The target was the pyocin activator protein PrtN from Pseudoalteromonas: MTANSDGSKDMYMLAEDFETQLLRLYGSPVLSGENLSTALGYSSLDAFRQAIHRKTVPVPLYTMENRRGRYAYVKDVADFLATMSHKQP

The starting binder was a nanobody, numbered here sequentially along its chain: QVQLQESGGGLVQAGGSLRLSCAASGTTDNIAIMGWYRQAPGKEREFVAAITAVGLTLYADSVKGRFTISRDNAKNTVYLQMNSLKPEDTAVYYCAVVVILGTRRPYSPYWGQGTQVTVSS

Predicted complex (target, then binder):
Amino acid sequence: MTANSDGSKDMYMLAEDFETQLLRLYGSPVLSGENLSTALGYSSLDAFRQAIHRKTVPVPLYTMENRRGRYAYVKDVADFLATMSHKQP
Amino acid sequence: QVQLQESGGGLVQAGGSLRLSCAASGTTDNIAIMGWYRQAPGKEREFVAAITAVGLTLYADSVKGRFTISRDNAKNTVYLQMNSLKPEDTAVYYCAVVVILGTRRPYSPYWGQGTQVTVSS
Repeated sequence: MTANSDGSKDMYMLAEDFETQLLRLYGSPVLSGENLSTALGYSSLDAFRQAIHRKTVPVPLYTMENRRGRYAYVKDVADFLATMSHKQP
Repeated sequence: QVQLQESGGGLVQAGGSLRLSCAASGTTDNIAIMGWYRQAPGKEREFVAAITAVGLTLYADSVKGRFTISRDNAKNTVYLQMNSLKPEDTAVYYCAVVVILGTRRPYSPYWGQGTQVTVSS
């Protein structure tokens, strides 16, 4: 294992850990509604709905075939959370 | 704007404990994740621990079992309890938070000014 300043490896490992924990917590590879809102840290469901309308949600959102509303893949949520792990730009 | 106020650093003997705190203020409606990084002189900043809004945690291998991260969402405050401190834990510890802003590229963390932790033998 190289121990240099390659922050991308640290972020990748953090994302896999978060993905595993999210799968255990929610029991599904996708999140929607209140579960998605709280996993992303929104203060209320209304704040999340406003973010959807304004297109400011930090992960890709998809529609379900037979349902209204938006969902996100757990992997994408985990990747977003793992951005915590390296300095920007 | 988000401001971070760290506290709790200091000088401690090896084997000792410290508890760091970091309070976020300003535009903090949507804090996705909070955490701690550290930087020793001449080294790159390294990840220490993080905690999500729903309480999921992650730790660097070097601190597992010794450090505990916790979060009070009502106070927008993250804590790091550091036990069994070693001289190699000596560093400036930075609080970091990711706030979801109204723009697309916006998940760059906000960083605190840092608090010094020095562990003597």

The site was a largely helical, hydrophobic surface of PrtN. The nanobody's CDR2 lay against Phe18, Gln21 and Leu22, while CDR1 and CDR3 spanned Tyr42, Phe80 and Met84. All structures and outcomes here were computed, and no affinity was measured.

The first design was Ile100Leu/Tyr107Pro, in CDR3. Ile100 had rested on the target's Leu40, Tyr42, Pro58 and Phe80, and Tyr107 on Phe80. The pair was predicted to bind better and became the current lead. Leu100 kept those neighbors and added Gly41, while Pro107 met Pro58 and Phe80. The binder's Asn30 also took over from Asp29 in hydrogen bonding to Ser43. Snugger packing may have helped, though neither substitution could be credited alone.

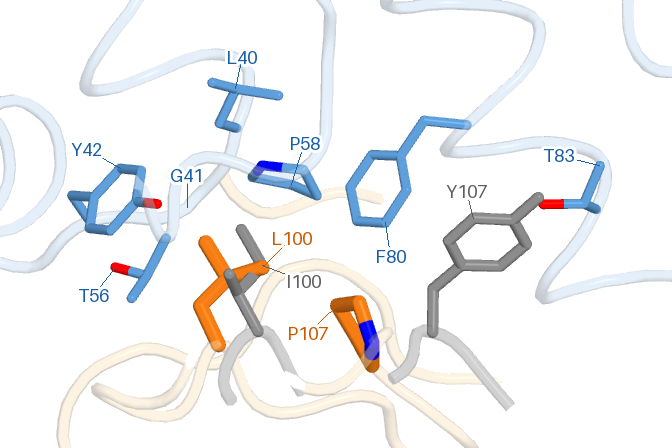
Ile100Leu/Tyr107Pro near Leu40, Tyr42, Pro58 and Phe80, with old side chains gray, new ones orange and target residues blue. These views use one predicted model apiece and draw its polar contacts as dashes; the text counts only contacts that most of the models share.

Thr52Tyr enlarged a CDR2 residue that touched the target's Phe18 and Leu81. Predicted affinity was lower. The tyrosine kept both contacts and hydrogen bonded to the backbone of Met11 and Met13, but the nanobody sat differently, suggesting that the original arrangement had no room for the ring.

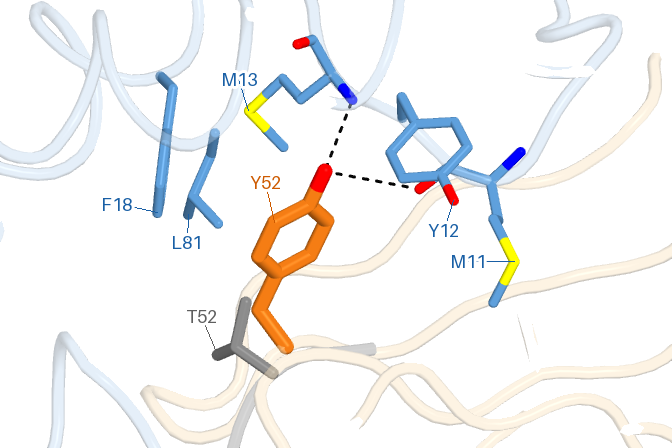
Thr52Tyr with the target's Met11, Met13, Phe18 and Leu81.

In Met34Val/Leu100Trp/Leu101Met, Leu100 had been well embedded between the target's Tyr42 and Phe80, whereas Met34 only grazed Met84 and Leu101 only grazed Thr56. This design was far inferior by the score, and no reliable complex emerged. Crowding by tryptophan was plausible, but the other substitutions could have contributed.

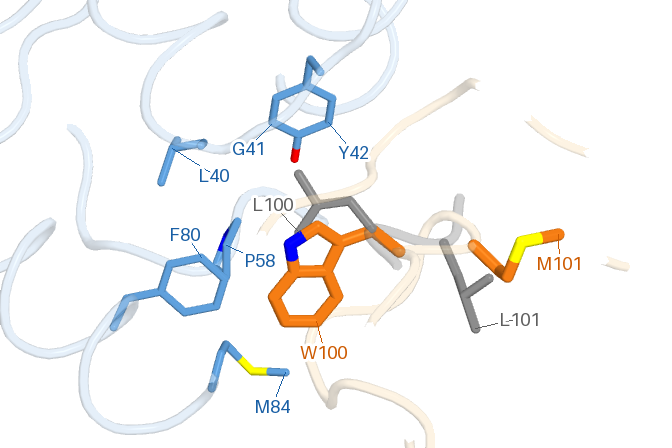
Leu100Trp and Leu101Met with the target's Leu40, Tyr42, Pro58 and Phe80.

Ile33Phe/Leu100Ile restored the original residue at 100 and altered a CDR1 side chain lying on the target's Phe18, Leu81 and Met84. It was predicted to bind much worse, with no dependable placement. Since the starting binder had accommodated Ile100, suspicion fell mainly on the bulk of Phe33.

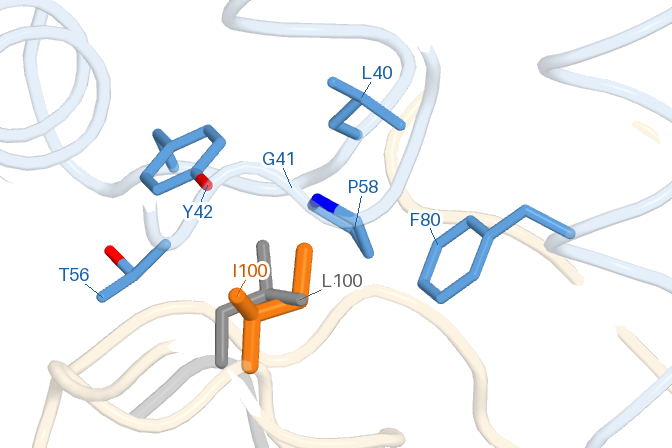
Leu100Ile with the target's Leu40, Tyr42, Pro58 and Phe80.

Leu56Gln changed a CDR2 residue nestled against the target's Phe18, Gln21 and Leu22. The substitution was predicted to be strongly deleterious, and the binding mode became uncertain. Glutamine is similar in size to leucine, so the likely cost was placing a polar amide on a greasy patch.

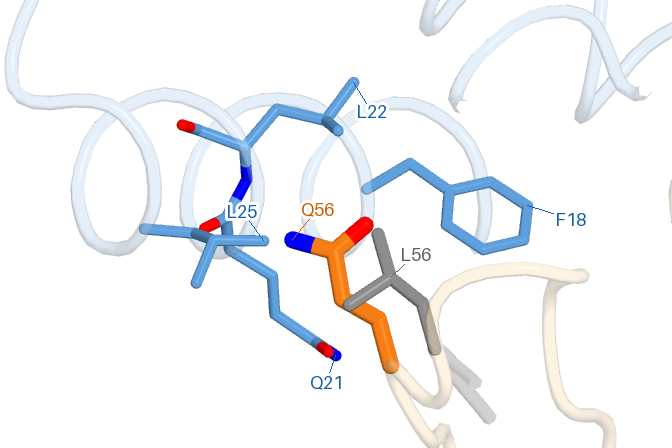
Leu56Gln with the target's Phe18, Gln21, Leu22 and Leu25.

Gly102Asp added a side chain where CDR3 had only brushed the target's Arg54 and Thr56. Predicted affinity rose, making this the current lead. Asp102 formed a salt bridge with Arg54, which apparently outweighed the loss of a hydrogen bond from the binder's Tyr37 to the Ser85 backbone.

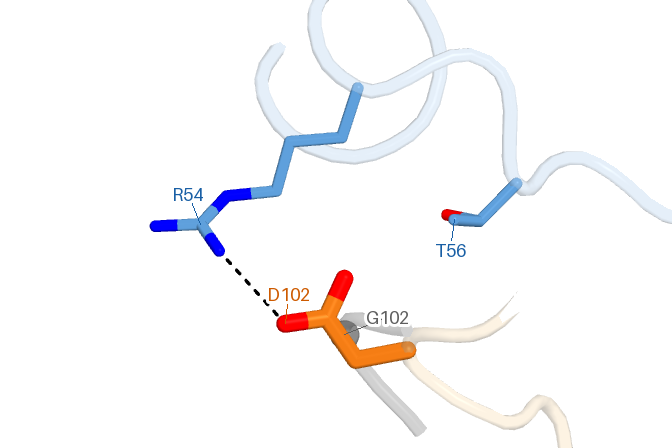
Gly102Asp with the target's Arg54 and Thr56.

Next came Asp29Gln/Leu58Trp. Asp29 lay at the fringe, near the target's Gly41 and Ser43, and Leu58 covered Leu14, Asp17 and Phe18. The design was predicted to bind far worse. Gln29 stayed peripheral, while Trp58 met Leu14, Phe18 and Ser85. The nanobody shifted, pulling its Ile33 off Phe18 and its Phe47 off Leu14. The large indole may have been responsible, although it was not tested alone.

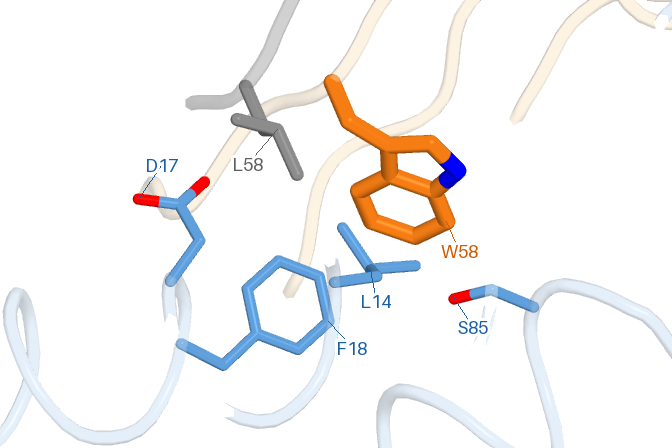
Leu58Trp with the target's Leu14, Asp17, Phe18 and Ser85.

Ile33Asp/Leu100Ala changed both the residue on the target's Phe18, Leu81 and Met84 and the one between Tyr42 and Phe80. Predicted affinity fell sharply, and the complex could not be modelled with confidence. Burying a carboxylate and trimming a well-packed leucine could each have been costly.

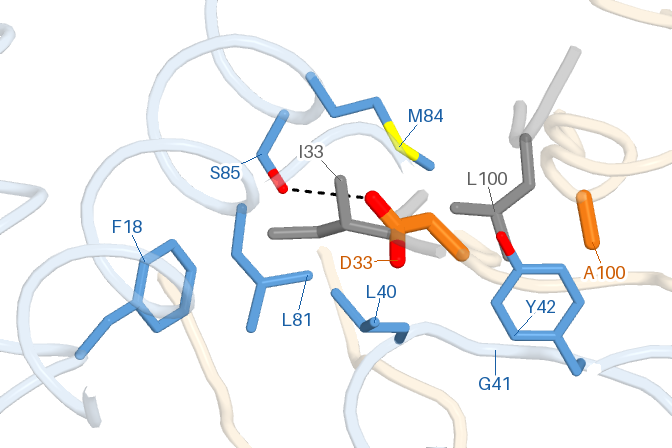
Ile33Asp/Leu100Ala with the target's Phe18, Leu40, Tyr42, Leu81 and Met84.

Leu58Gly/Asp102Leu/Pro107Tyr replaced the leucine on the target's Leu14, Asp17 and Phe18, the aspartate paired with Arg54, and the proline then touching Phe80 and Thr83. The combination was superior by the score and became the current lead. Gly58 made little contact, but Leu102 spread over Tyr42, Ala47, Gln50 and Ala51 and made a backbone hydrogen bond to Arg54. Tyr107 lay on Phe80 and Met84. The nanobody shifted, restoring Tyr37's bond to Ser85 and bringing Val54 onto Leu25 and Ala39, while Ile33 left Phe18. The new packing at 102 may have more than repaid the salt bridge, but no substitution was isolated.

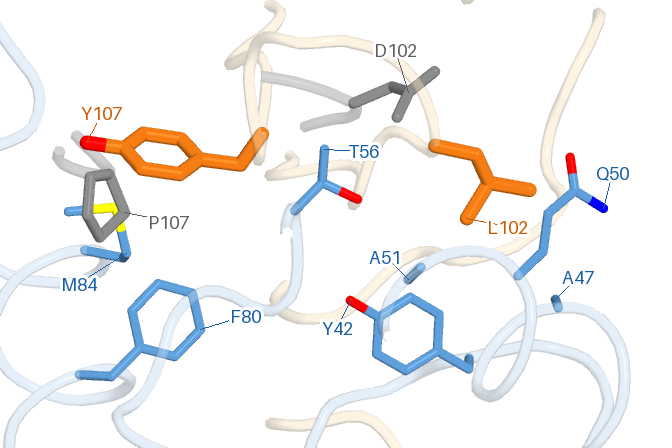
Asp102Leu and Pro107Tyr with the target's Tyr42, Ala47, Gln50, Ala51, Phe80 and Met84.

Asn30His altered a CDR1 residue that leaned on the target's Tyr42 and hydrogen bonded to both the side chain and backbone of Ser43. It was predicted to be neutral and was not retained. Histidine preserved these interactions, so either polar side chain seemed to serve.

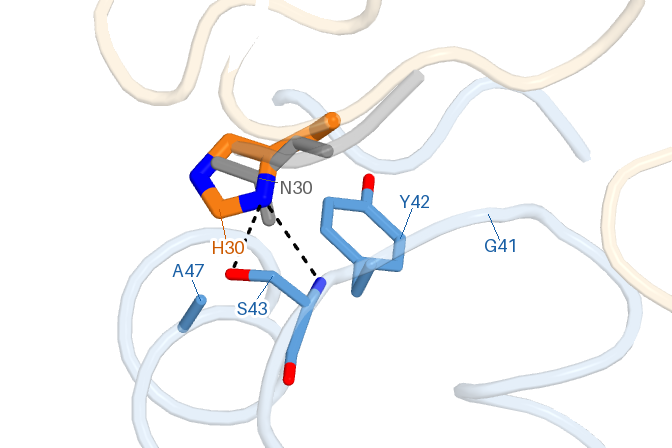
Asn30His with the target's Gly41, Tyr42, Ser43 and Ala47.

Tyr107Lys exchanged the ring on the target's Phe80 and Met84 for a flexible cation. Predicted affinity was about the same, and the current lead stood. Lys107 only skimmed Met84 and Lys87, while the binder's Arg105 gained a hydrogen bond to the Val57 backbone. Either the ring contributed little or the new bond compensated.

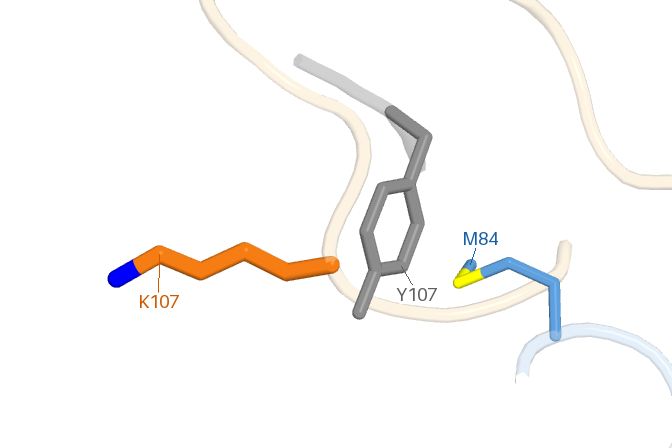
Tyr107Lys near the target's Met84, with the old binder laid onto the new pose.

Leu56Ser revisited the leucine on the target's Phe18, Gln21 and Leu22. The design was predicted to bind much worse and had no trustworthy docked position. Serine and glutamine differ in size but gave the same result, pointing to a need for hydrophobic packing here.

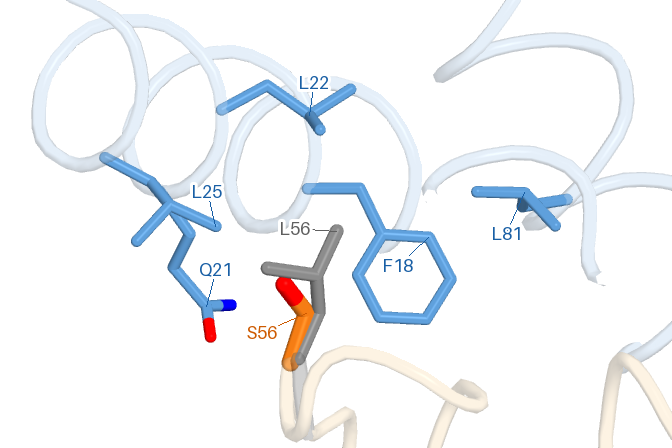
Leu56Ser laid onto the earlier design's pose, with the target's Phe18, Gln21, Leu22 and Leu25.

In Ala50Lys/Leu100Tyr, the alanine had scarcely reached the target's Ser85, and the leucine sat on Leu40, Gly41, Tyr42 and Phe80. By the score, the pair was far inferior. Lys50 pushed among Leu14, Phe18 and Met84 and hydrogen bonded to the backbone of Leu81 and Ala82, while Tyr100 bonded to that of Leu40. The binder's Tyr37 lost its hold on Ser85. The added bonds perhaps could not pay for burying a charge and extra bulk.

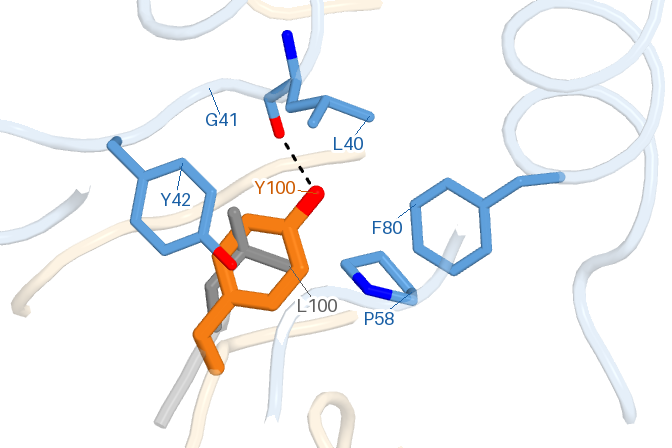
Leu100Tyr with the target's Leu40, Gly41, Tyr42, Pro58 and Phe80.

Pro109Arg changed a CDR3 residue in only glancing contact with the target's Gln88. It was predicted to be beneficial and was carried into the current lead. Arg109 hydrogen bonded to the Met84 backbone, although the binder's Leu102 slipped off Tyr42. Carbonyls near a helix end often lack partners, which may explain why a long hydrogen-bond donor suited this spot.

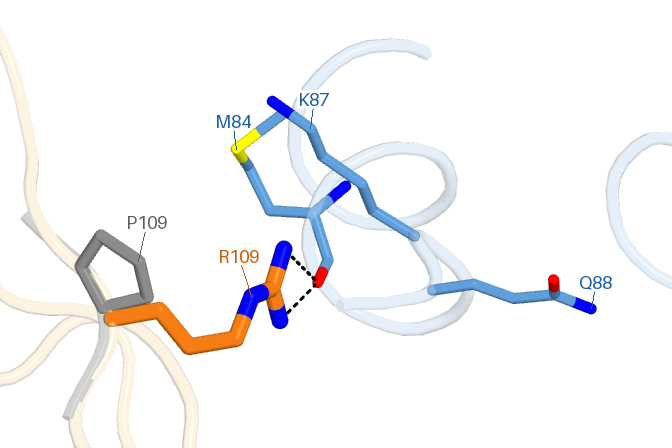
Pro109Arg with the target's Met84, Lys87 and Gln88.

Ala32Gly/Leu100Phe/Arg104Tyr again replaced the leucine between the target's Tyr42 and Phe80, along with residues lightly touching Leu40 and Gly41 (Ala32) and Thr56 (Arg104). Predicted affinity dropped. Gly32 and Tyr104 remained marginal, Phe100 kept Leu40, Tyr42 and Phe80 but lost Gly41, and Leu102 traded Gln50 for Tyr42. These small differences did not clearly explain the decline.

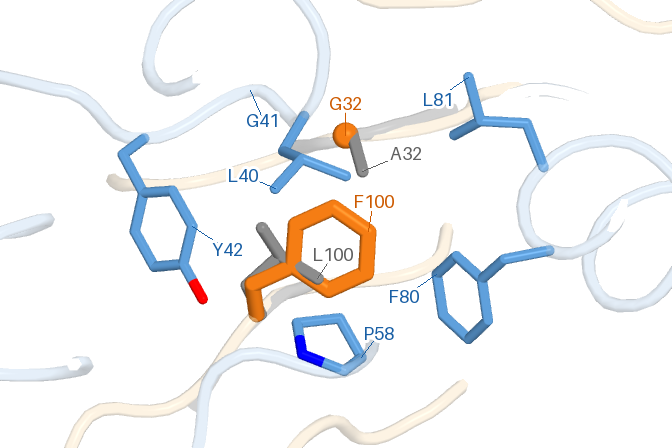
Ala32Gly and Leu100Phe with the target's Leu40, Gly41, Tyr42 and Phe80.

Tyr107Phe removed the hydroxyl from the ring lying on the target's Phe80 and Met84. Predicted binding was essentially unchanged, so tyrosine stayed. Phenylalanine made the same contacts, suggesting that the hydroxyl added little.

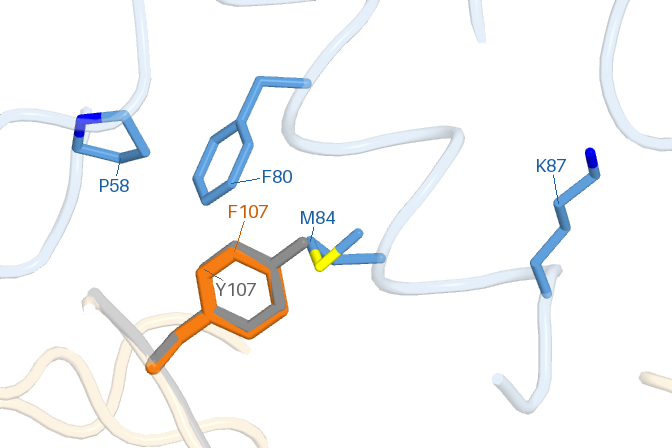
Tyr107Phe with the target's Pro58, Phe80, Met84 and Lys87.

The best design overall was the one completed by Pro109Arg. It carried Leu58Gly/Ile100Leu/Gly102Leu/Pro109Arg relative to the start, had a confidently modelled interface, and was predicted to bind far better than the original.

Its sequence was: QVQLQESGGGLVQAGGSLRLSCAASGTTDNIAIMGWYRQAPGKEREFVAAITAVGLTGYADSVKGRFTISRDNAKNTVYLQMNSLKPEDTAVYYCAVVVLLLTRRPYSRYWGQGTQVTVSS

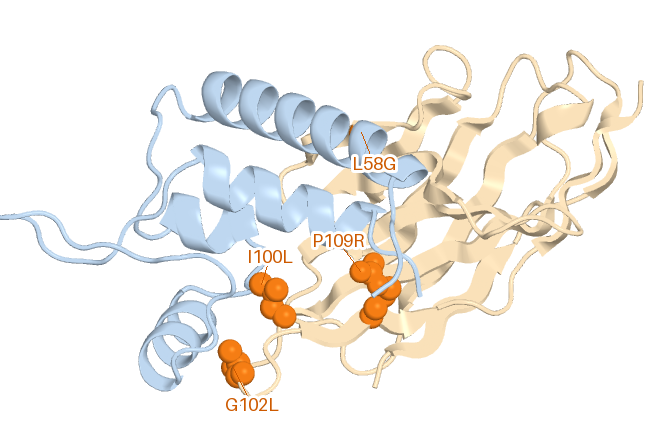
The whole final complex, with PrtN pale blue, the nanobody pale orange and side chains that differ from the start as orange spheres.

The predictions favored a binder that covered PrtN's hydrophobic surface with medium-sized aliphatic side chains. The clearest case was Leu56, on the target's Phe18 and Leu22, where both polar replacements were strongly disfavored. Ile33 on Leu81 and Met84, and Leu100 between Tyr42 and Phe80, also appeared to carry the interface, though they were only changed in combinations. At binder position 102, aspartate pairing with Arg54 was favored over glycine, and leucine on Gln50 and Ala51 featured in the best design.

Around this core, the predictions favored hydrogen-bonding groups: arginine at 109 for the target's Met84 backbone, and asparagine or histidine at 30 for Ser43. The binder's Tyr37 also bonded to the Ser85 backbone, while position 107 tolerated either a ring or lysine. Designs with aromatics at 33, 52, 58 or 100, or a charge at 33 or 50, all scored worse, although only Thr52Tyr was tested alone. The computed results argued for avoiding extra bulk and buried charge in the core, even where they brought new hydrogen bonds.